Interviewer: This site combines an exposed strand edge, aromatic side chains and arginine-bearing loops, so a binder has to satisfy backbone hydrogen bonds, greasy surface and charge together. The target is a Radical SAM core domain-containing protein, and the binder is a 73-residue minibinder.

The target sequence: MNFSDRIIRPPFEARSIFLQVTSGCSHNSCKFCDYYKTTAFKISSEEEVISDLKELHDRKVTHNRVWLLSADPFGLDYERLCSIAELIRKHLPYANSIGCYARVDSLKDKSIRQLKELKKLGYNSIVFGVESCDDNLLDYMNKGYCSDDVIEQIRKMDESNMGYTFTFLNGMGGHDYGLNHAIQSAKVFNKLNPERIMINRLTIWENTPLYSKVENNIFEMPTEKECIRELMAFIDKLEIDTFIDATNNTNIIPFFGKTTNKENILDKLNDEIKRFK

The starting binder: MRTRIRIRIFQNDDDNDVYFLFDVYDFVIDGDFDYDDDYIEFNGKLDEIVGVYEGYDDGKDIDIDLYVIPVDV

This is the structural model for those sequences.
Amino acid sequence: MNFSDRIIRPPFEARSIFLQVTSGCSHNSCKFCDYYKTTAFKISSEEEVISDLKELHDRKVTHNRVWLLSADPFGLDYERLCSIAELIRKHLPYANSIGCYARVDSLKDKSIRQLKELKKLGYNSIVFGVESCDDNLLDYMNKGYCSDDVIEQIRKMDESNMGYTFTFLNGMGGHDYGLNHAIQSAKVFNKLNPERIMINRLTIWENTPLYSKVENNIFEMPTEKECIRELMAFIDKLEIDTFIDATNNTNIIPFFGKTTNKENILDKLNDEIKRFK
Amino acid sequence: MRTRIRIRIFQNDDDNDVYFLFDVYDFVIDGDFDYDDDYIEFNGKLDEIVGVYEGYDDGKDIDIDLYVIPVDV
């Protein structure tokens, strides 16, 4: 298998078939992410993909779900994504479902018609690294798009009936901006139809620009209480029917559940917050 | 080769579909840890697997992190 780095995937994809079609991140200038800082962006050759699929075939793999690596496989053009799906069908006869991470702005070169065709080829349940829909934070963290881009581009997913997950980065607002981060993100998510919202907590990695800002007291990390208040405000302002996945070990209070039960989520978080500083 | 296992037990308090982390068990075994795709038996109790994290290092230790909910019997 031609893997250029460690496998990065959501928890619920842990048992998926992994296939590298890109390495690194084409954007790779976000202030908080370290996953691909040392890995040059590269598109895997067709020969590399075929070689890996033959190895998977020889292992007699029977799982139905393929997770494409790395940061933004959905940033590949429509024709390349079609070719990858055809190669998967040819070599992995039991595989009928394909997912990956995507940047929101990677949808700009894809039409609703193309997304519908990709859905027919097995693409579904795409994970978009949003992390916030507050425009000041998106600019501050150098995400490369704004909240209007999220709405415009993700509506194409809804119109194509392709399922997707959003990420929400708890603590991204810092010491004093957490409520704005939460409220603006929920406001945008309420216009859209994510099947899941995955909650991660902001972690400061030594090789990121944000680390330097923390050391120099330019960016102040929120307290644990402020993180929990930010998350509670976000959940309270959600008006859509979706699944909250806060199970990742970075979360202060790990949980999961549907927003149809958001009052139970909020009541429990309000009880637990008293134990933190 | 050693396998390090963490079992994270999620529990609800009521008949709602909201689960909070209740307990964590850590242990290490020599060799592979074999478990069903959907269920694990631990401490004489059956738990449903709702999430898995697996870390691999070629020819070295394996990390398995299981996210489970108790099965009512």

How do they meet?

Designer: All structures and effects on binding here are computed predictions, with no measurement behind them. Binder strand 2 pairs with the target's edge, Y19 and L21 making backbone hydrogen bonds to target F256 and P254. Binder F10 and F20 lie against the nearby hydrophobic surface, while strand 4 and a loop face the target's N-terminal stretch.

Interviewer: What does the mutation F22K do, on binder strand 2?

Designer: It is predicted to improve binding, and this variant becomes the parent. Neither side chain keeps a steady hold on the target. Elsewhere, binder N16 gains contact with target N264, while binder V52 and Y53 leave target R15 and R9. These contacts don't readily explain the gain.

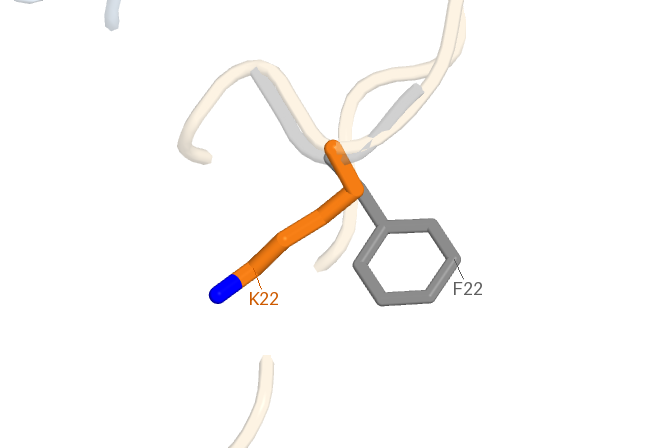
Binder mutation F22K, with no target residue near enough to draw; close-ups show old side chains in gray, new ones in orange and target residues in blue. Here and below, any dashes link polar atoms that lie close in one sampled model; only those that persist from model to model count as bonds in the text.

Interviewer: How about G51R with Y53K, both on strand 4?

Designer: Predicted affinity decreases. Binder R51 reaches target P11 and hydrogen-bonds to T247, but K53 gives up the tyrosine's contact with P11 and only grazes target N249. Binder V52 also leaves target A14. The new contacts may not repay the lost packing.

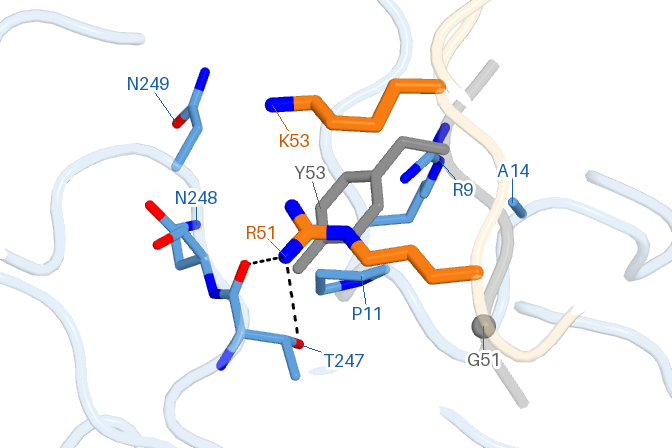
Binder mutations G51R and Y53K, with target P11, A14, T247 and N249.

Interviewer: And the loop mutation Y35D, together with Y53L?

Designer: That pair is predicted to bind far worse. In the parent, binder Y35 lies against target R15 and hydrogen-bonds to it, and Y53 rests on target P11. The variant cannot be placed reliably, so its contacts are unknown. Losing two broad rings is a plausible cause.

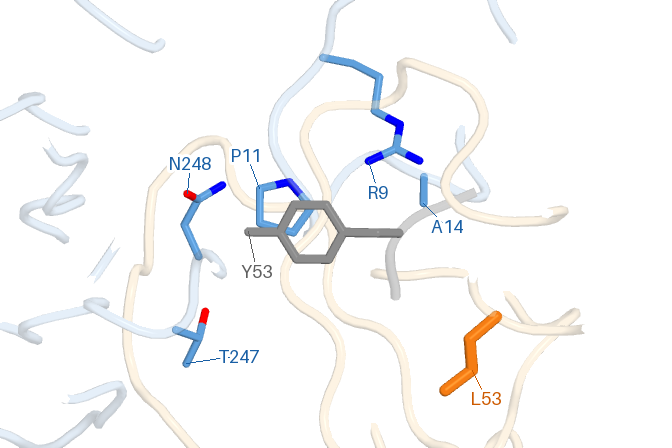
Binder mutation Y53L, laid onto the parent's pose, with target R9, P11 and T247.

Interviewer: What happens with D17L and V52E?

Designer: They are predicted to destabilize the complex greatly, leaving no trustworthy pose. Binder loop residue D17 only skims target F256, G257, K258 and N261, while V52 sits against target A14. A carboxylate probably suits that small nonpolar contact poorly, though either mutation could be responsible.

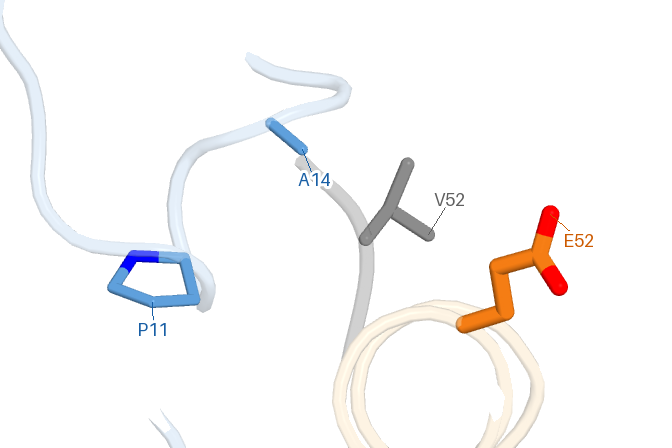
Binder mutation V52E, with target P11 and A14.

Interviewer: What about L21W alone, on strand 2?

Designer: Predicted affinity decreases sharply. Binder L21 meets target P254 through both backbone and side chain, and with tryptophan the binding arrangement becomes uncertain. I infer that the bulky indole cannot fit while the strands stay paired.

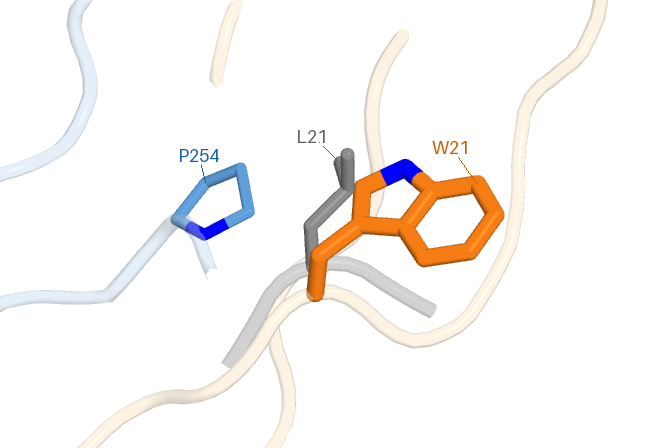
Binder mutation L21W, with target P254.

Interviewer: How does the trial of F20I with V52W turn out?

Designer: It is predicted to bind worse. Binder F20 touches target I253, F255 and K268, whereas isoleucine keeps only K268. Binder W52 loses target A14 and finds no lasting partner. The pose shifts, and although some contacts form, the salt bridge from binder D13 to target K268 breaks. Both side chains may fit less well than the originals.

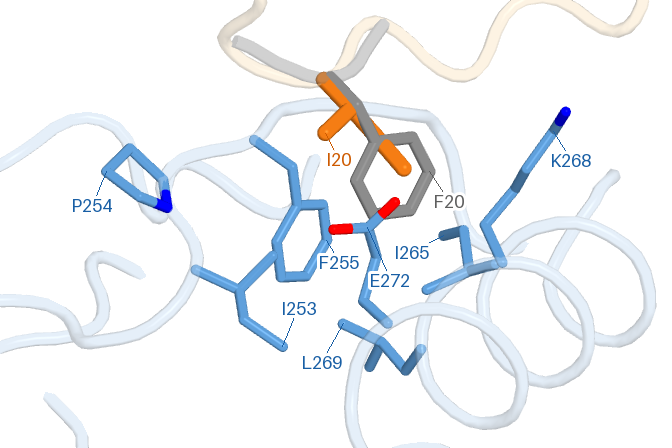
Binder mutation F20I, with target I253, F255 and K268.

Interviewer: Suppose Y53L is paired with Y67N, on strand 5?

Designer: This is predicted to impair binding severely. The parent's Y53 and Y67 cover target P11 and T247, respectively, and the variant has no dependable pose. Smaller side chains may leave that surface uncovered, but their separate effects are unknown.

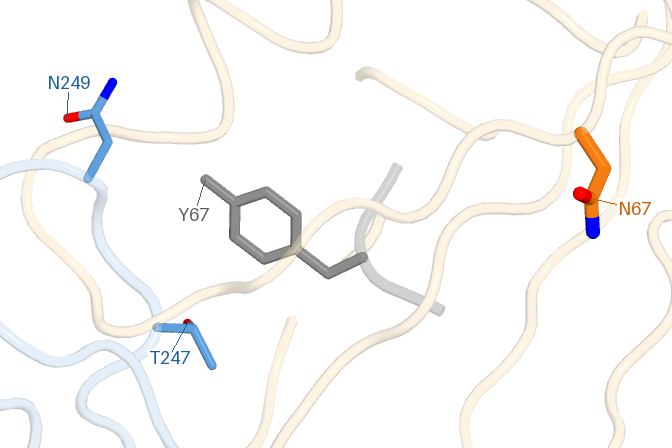
Binder mutation Y67N, laid onto the parent's pose, with target T247 and N249.

Interviewer: The parent still carries only F22K. What do Y35E and E54D do to it?

Designer: Predicted affinity increases, and both are carried forward. Binder E35 only brushes target A14 and R15, giving up the tyrosine's hydrogen bond. At binder position 54, a backbone hydrogen bond to target R9 gives way to a salt bridge. Binder V52 gains backbone hydrogen bonds to target R9 and P11, and binder D38 replaces D37 as the partner of target R15. The binder seems to settle better against this loop.

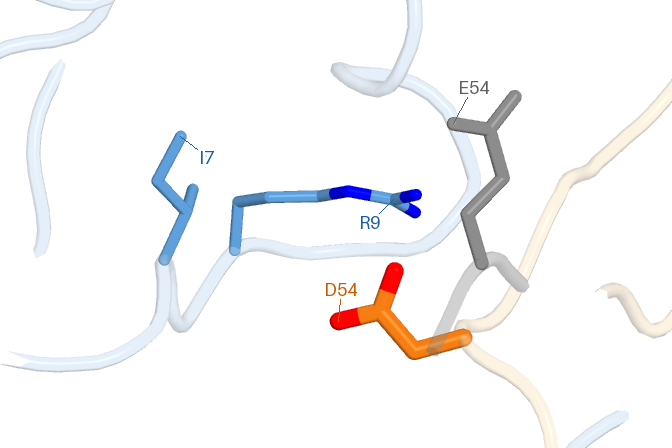
Binder mutation E54D, with the old binder laid onto the new pose, beside target I7 and R9.

Interviewer: What follows from E35W and V52Y?

Designer: The variant is predicted to bind much worse. Binder W35 does lie against target R15, but Y52 loses the valine's contact with target A14 and both backbone hydrogen bonds. The binder's D38 salt bridge goes too, as does Y53's contact with target P11. A large ring at 52 may push the target loop away.

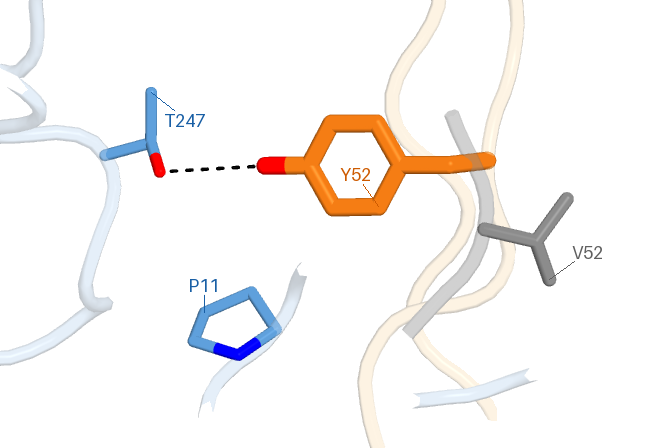
Binder mutation V52Y, with the old binder laid onto the new pose, beside target P11 and T247.

Interviewer: And reverting position 54 alone, with D54E?

Designer: Predicted affinity is about unchanged, so the parent keeps D54. The glutamate only grazes target I7 and R9, so the salt bridge appears dispensable. This also suggests that Y35E supplies most of the earlier pair's gain.

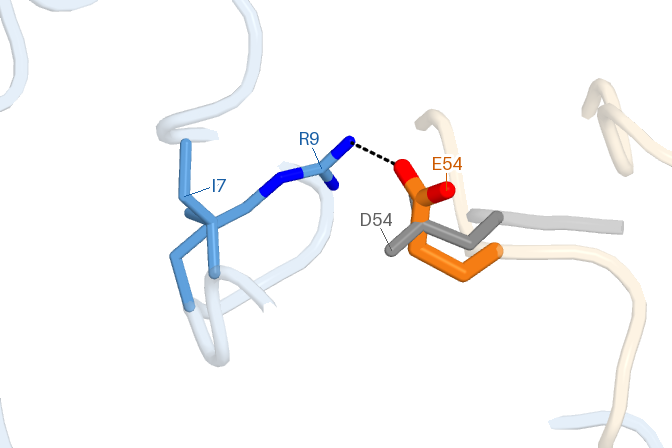
Binder mutation D54E, with target I7 and R9.

Interviewer: What about F10L, on strand 1, with K22E?

Designer: Together they are predicted to destabilize the complex strongly. Binder F10 spans target T247, P254, F255 and F256, while leucine reaches only F256. Binder K22 sits near the like charge of target K268 in this parent, yet E22 hardly engages that lysine. Lost aromatic packing is a likely cause, though the trial doesn't isolate it.

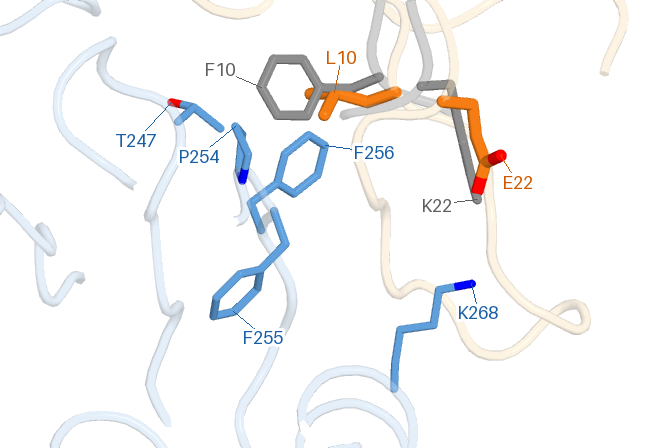
Binder mutations F10L and K22E, with target T247, P254, F255, F256 and K268.

Interviewer: How do E35Y and Y67V fare?

Designer: They are predicted to stabilize the complex, giving a new parent. The restored binder Y35 rests on target A14. Binder V67 still touches target T247 but loses the tyrosine's hydrogen bonds to the T247 and N249 backbone. Binder R8 now engages both those residues, and Y53 reaches T247 too. Valine may make room for its neighbors while staying nonpolar and strand-friendly, unlike asparagine, but the credit belongs to the pair.

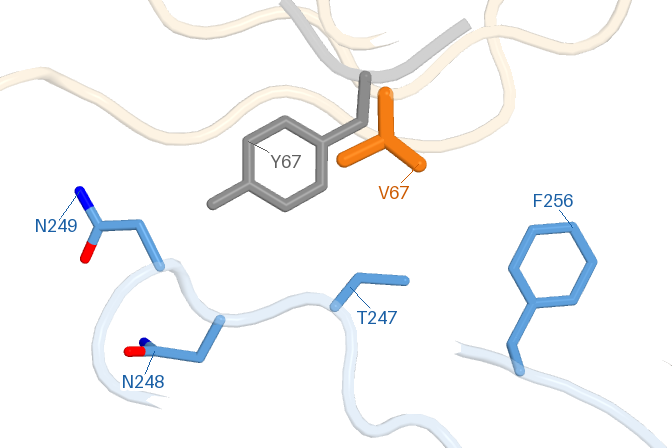
Binder mutation Y67V, with target T247, N248, N249 and F256.

Interviewer: What does V52Y do by itself?

Designer: It is predicted to impair binding greatly. Binder V52 holds target R9 and P11 through its backbone and A14 through its side chain, while the tyrosine variant has no reliable placement. Together with the glutamate and tryptophan trials, this suggests a tight spot suited to a small nonpolar residue.

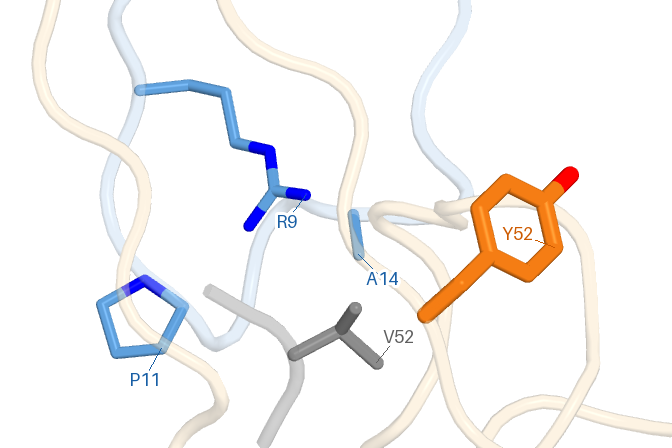
Binder mutation V52Y, laid onto the parent's pose, with target R9, P11 and A14.

Interviewer: And D47Y, on strand 4?

Designer: That variant is predicted to bind better and becomes the parent. Neither residue at 47 makes a lasting target contact. Binder Y56 gains contact with target W205, while binder D54 loses its salt bridge to target R9. The effect seems indirect, and its cause is unclear.

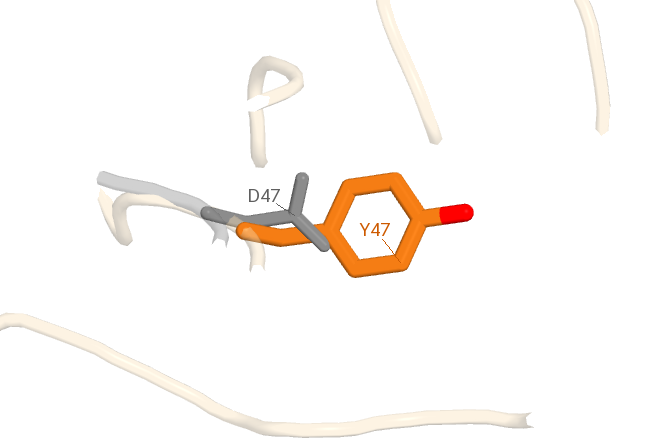
Binder mutation D47Y, with no target residue near enough to draw.

Interviewer: Which design is best overall?

Designer: This one, which is predicted to bind far better than the start and has a confidently modelled interface. It carries F22K, D47Y, E54D and Y67V, with binder position 35 back at tyrosine.

Its sequence: MRTRIRIRIFQNDDDNDVYFLKDVYDFVIDGDFDYDDDYIEFNGKLYEIVGVYDGYDDGKDIDIDLVVIPVDV

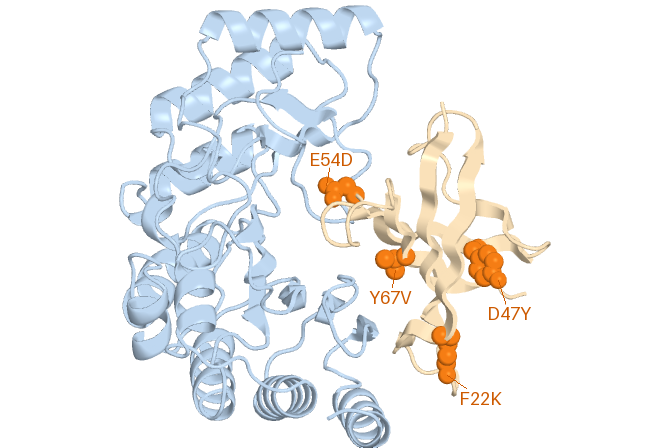
The whole final complex, with the target in pale blue, the binder in pale orange and side chains that differ from the start as orange spheres.

Interviewer: So what does this target want from a binder?

Designer: The predictions favor strand pairing through binder Y19 and L21, flanked by aromatic F10 and F20 over the target surface from I253 to F256. Along the target's N-terminal loop, they favor a compact V52 with its backbone hydrogen-bonded, a tyrosine at binder 53 against target P11, and an acidic loop residue near target R15. Valine works at binder 67, with R8 reaching the target backbone nearby, and binder 54 accepts either acid.

They most clearly disfavor large rings at binder 21 and 52, where single mutations show the cost. Removing the rings at binder 10, 20 or 53 also looks risky, though that evidence comes only from paired mutations.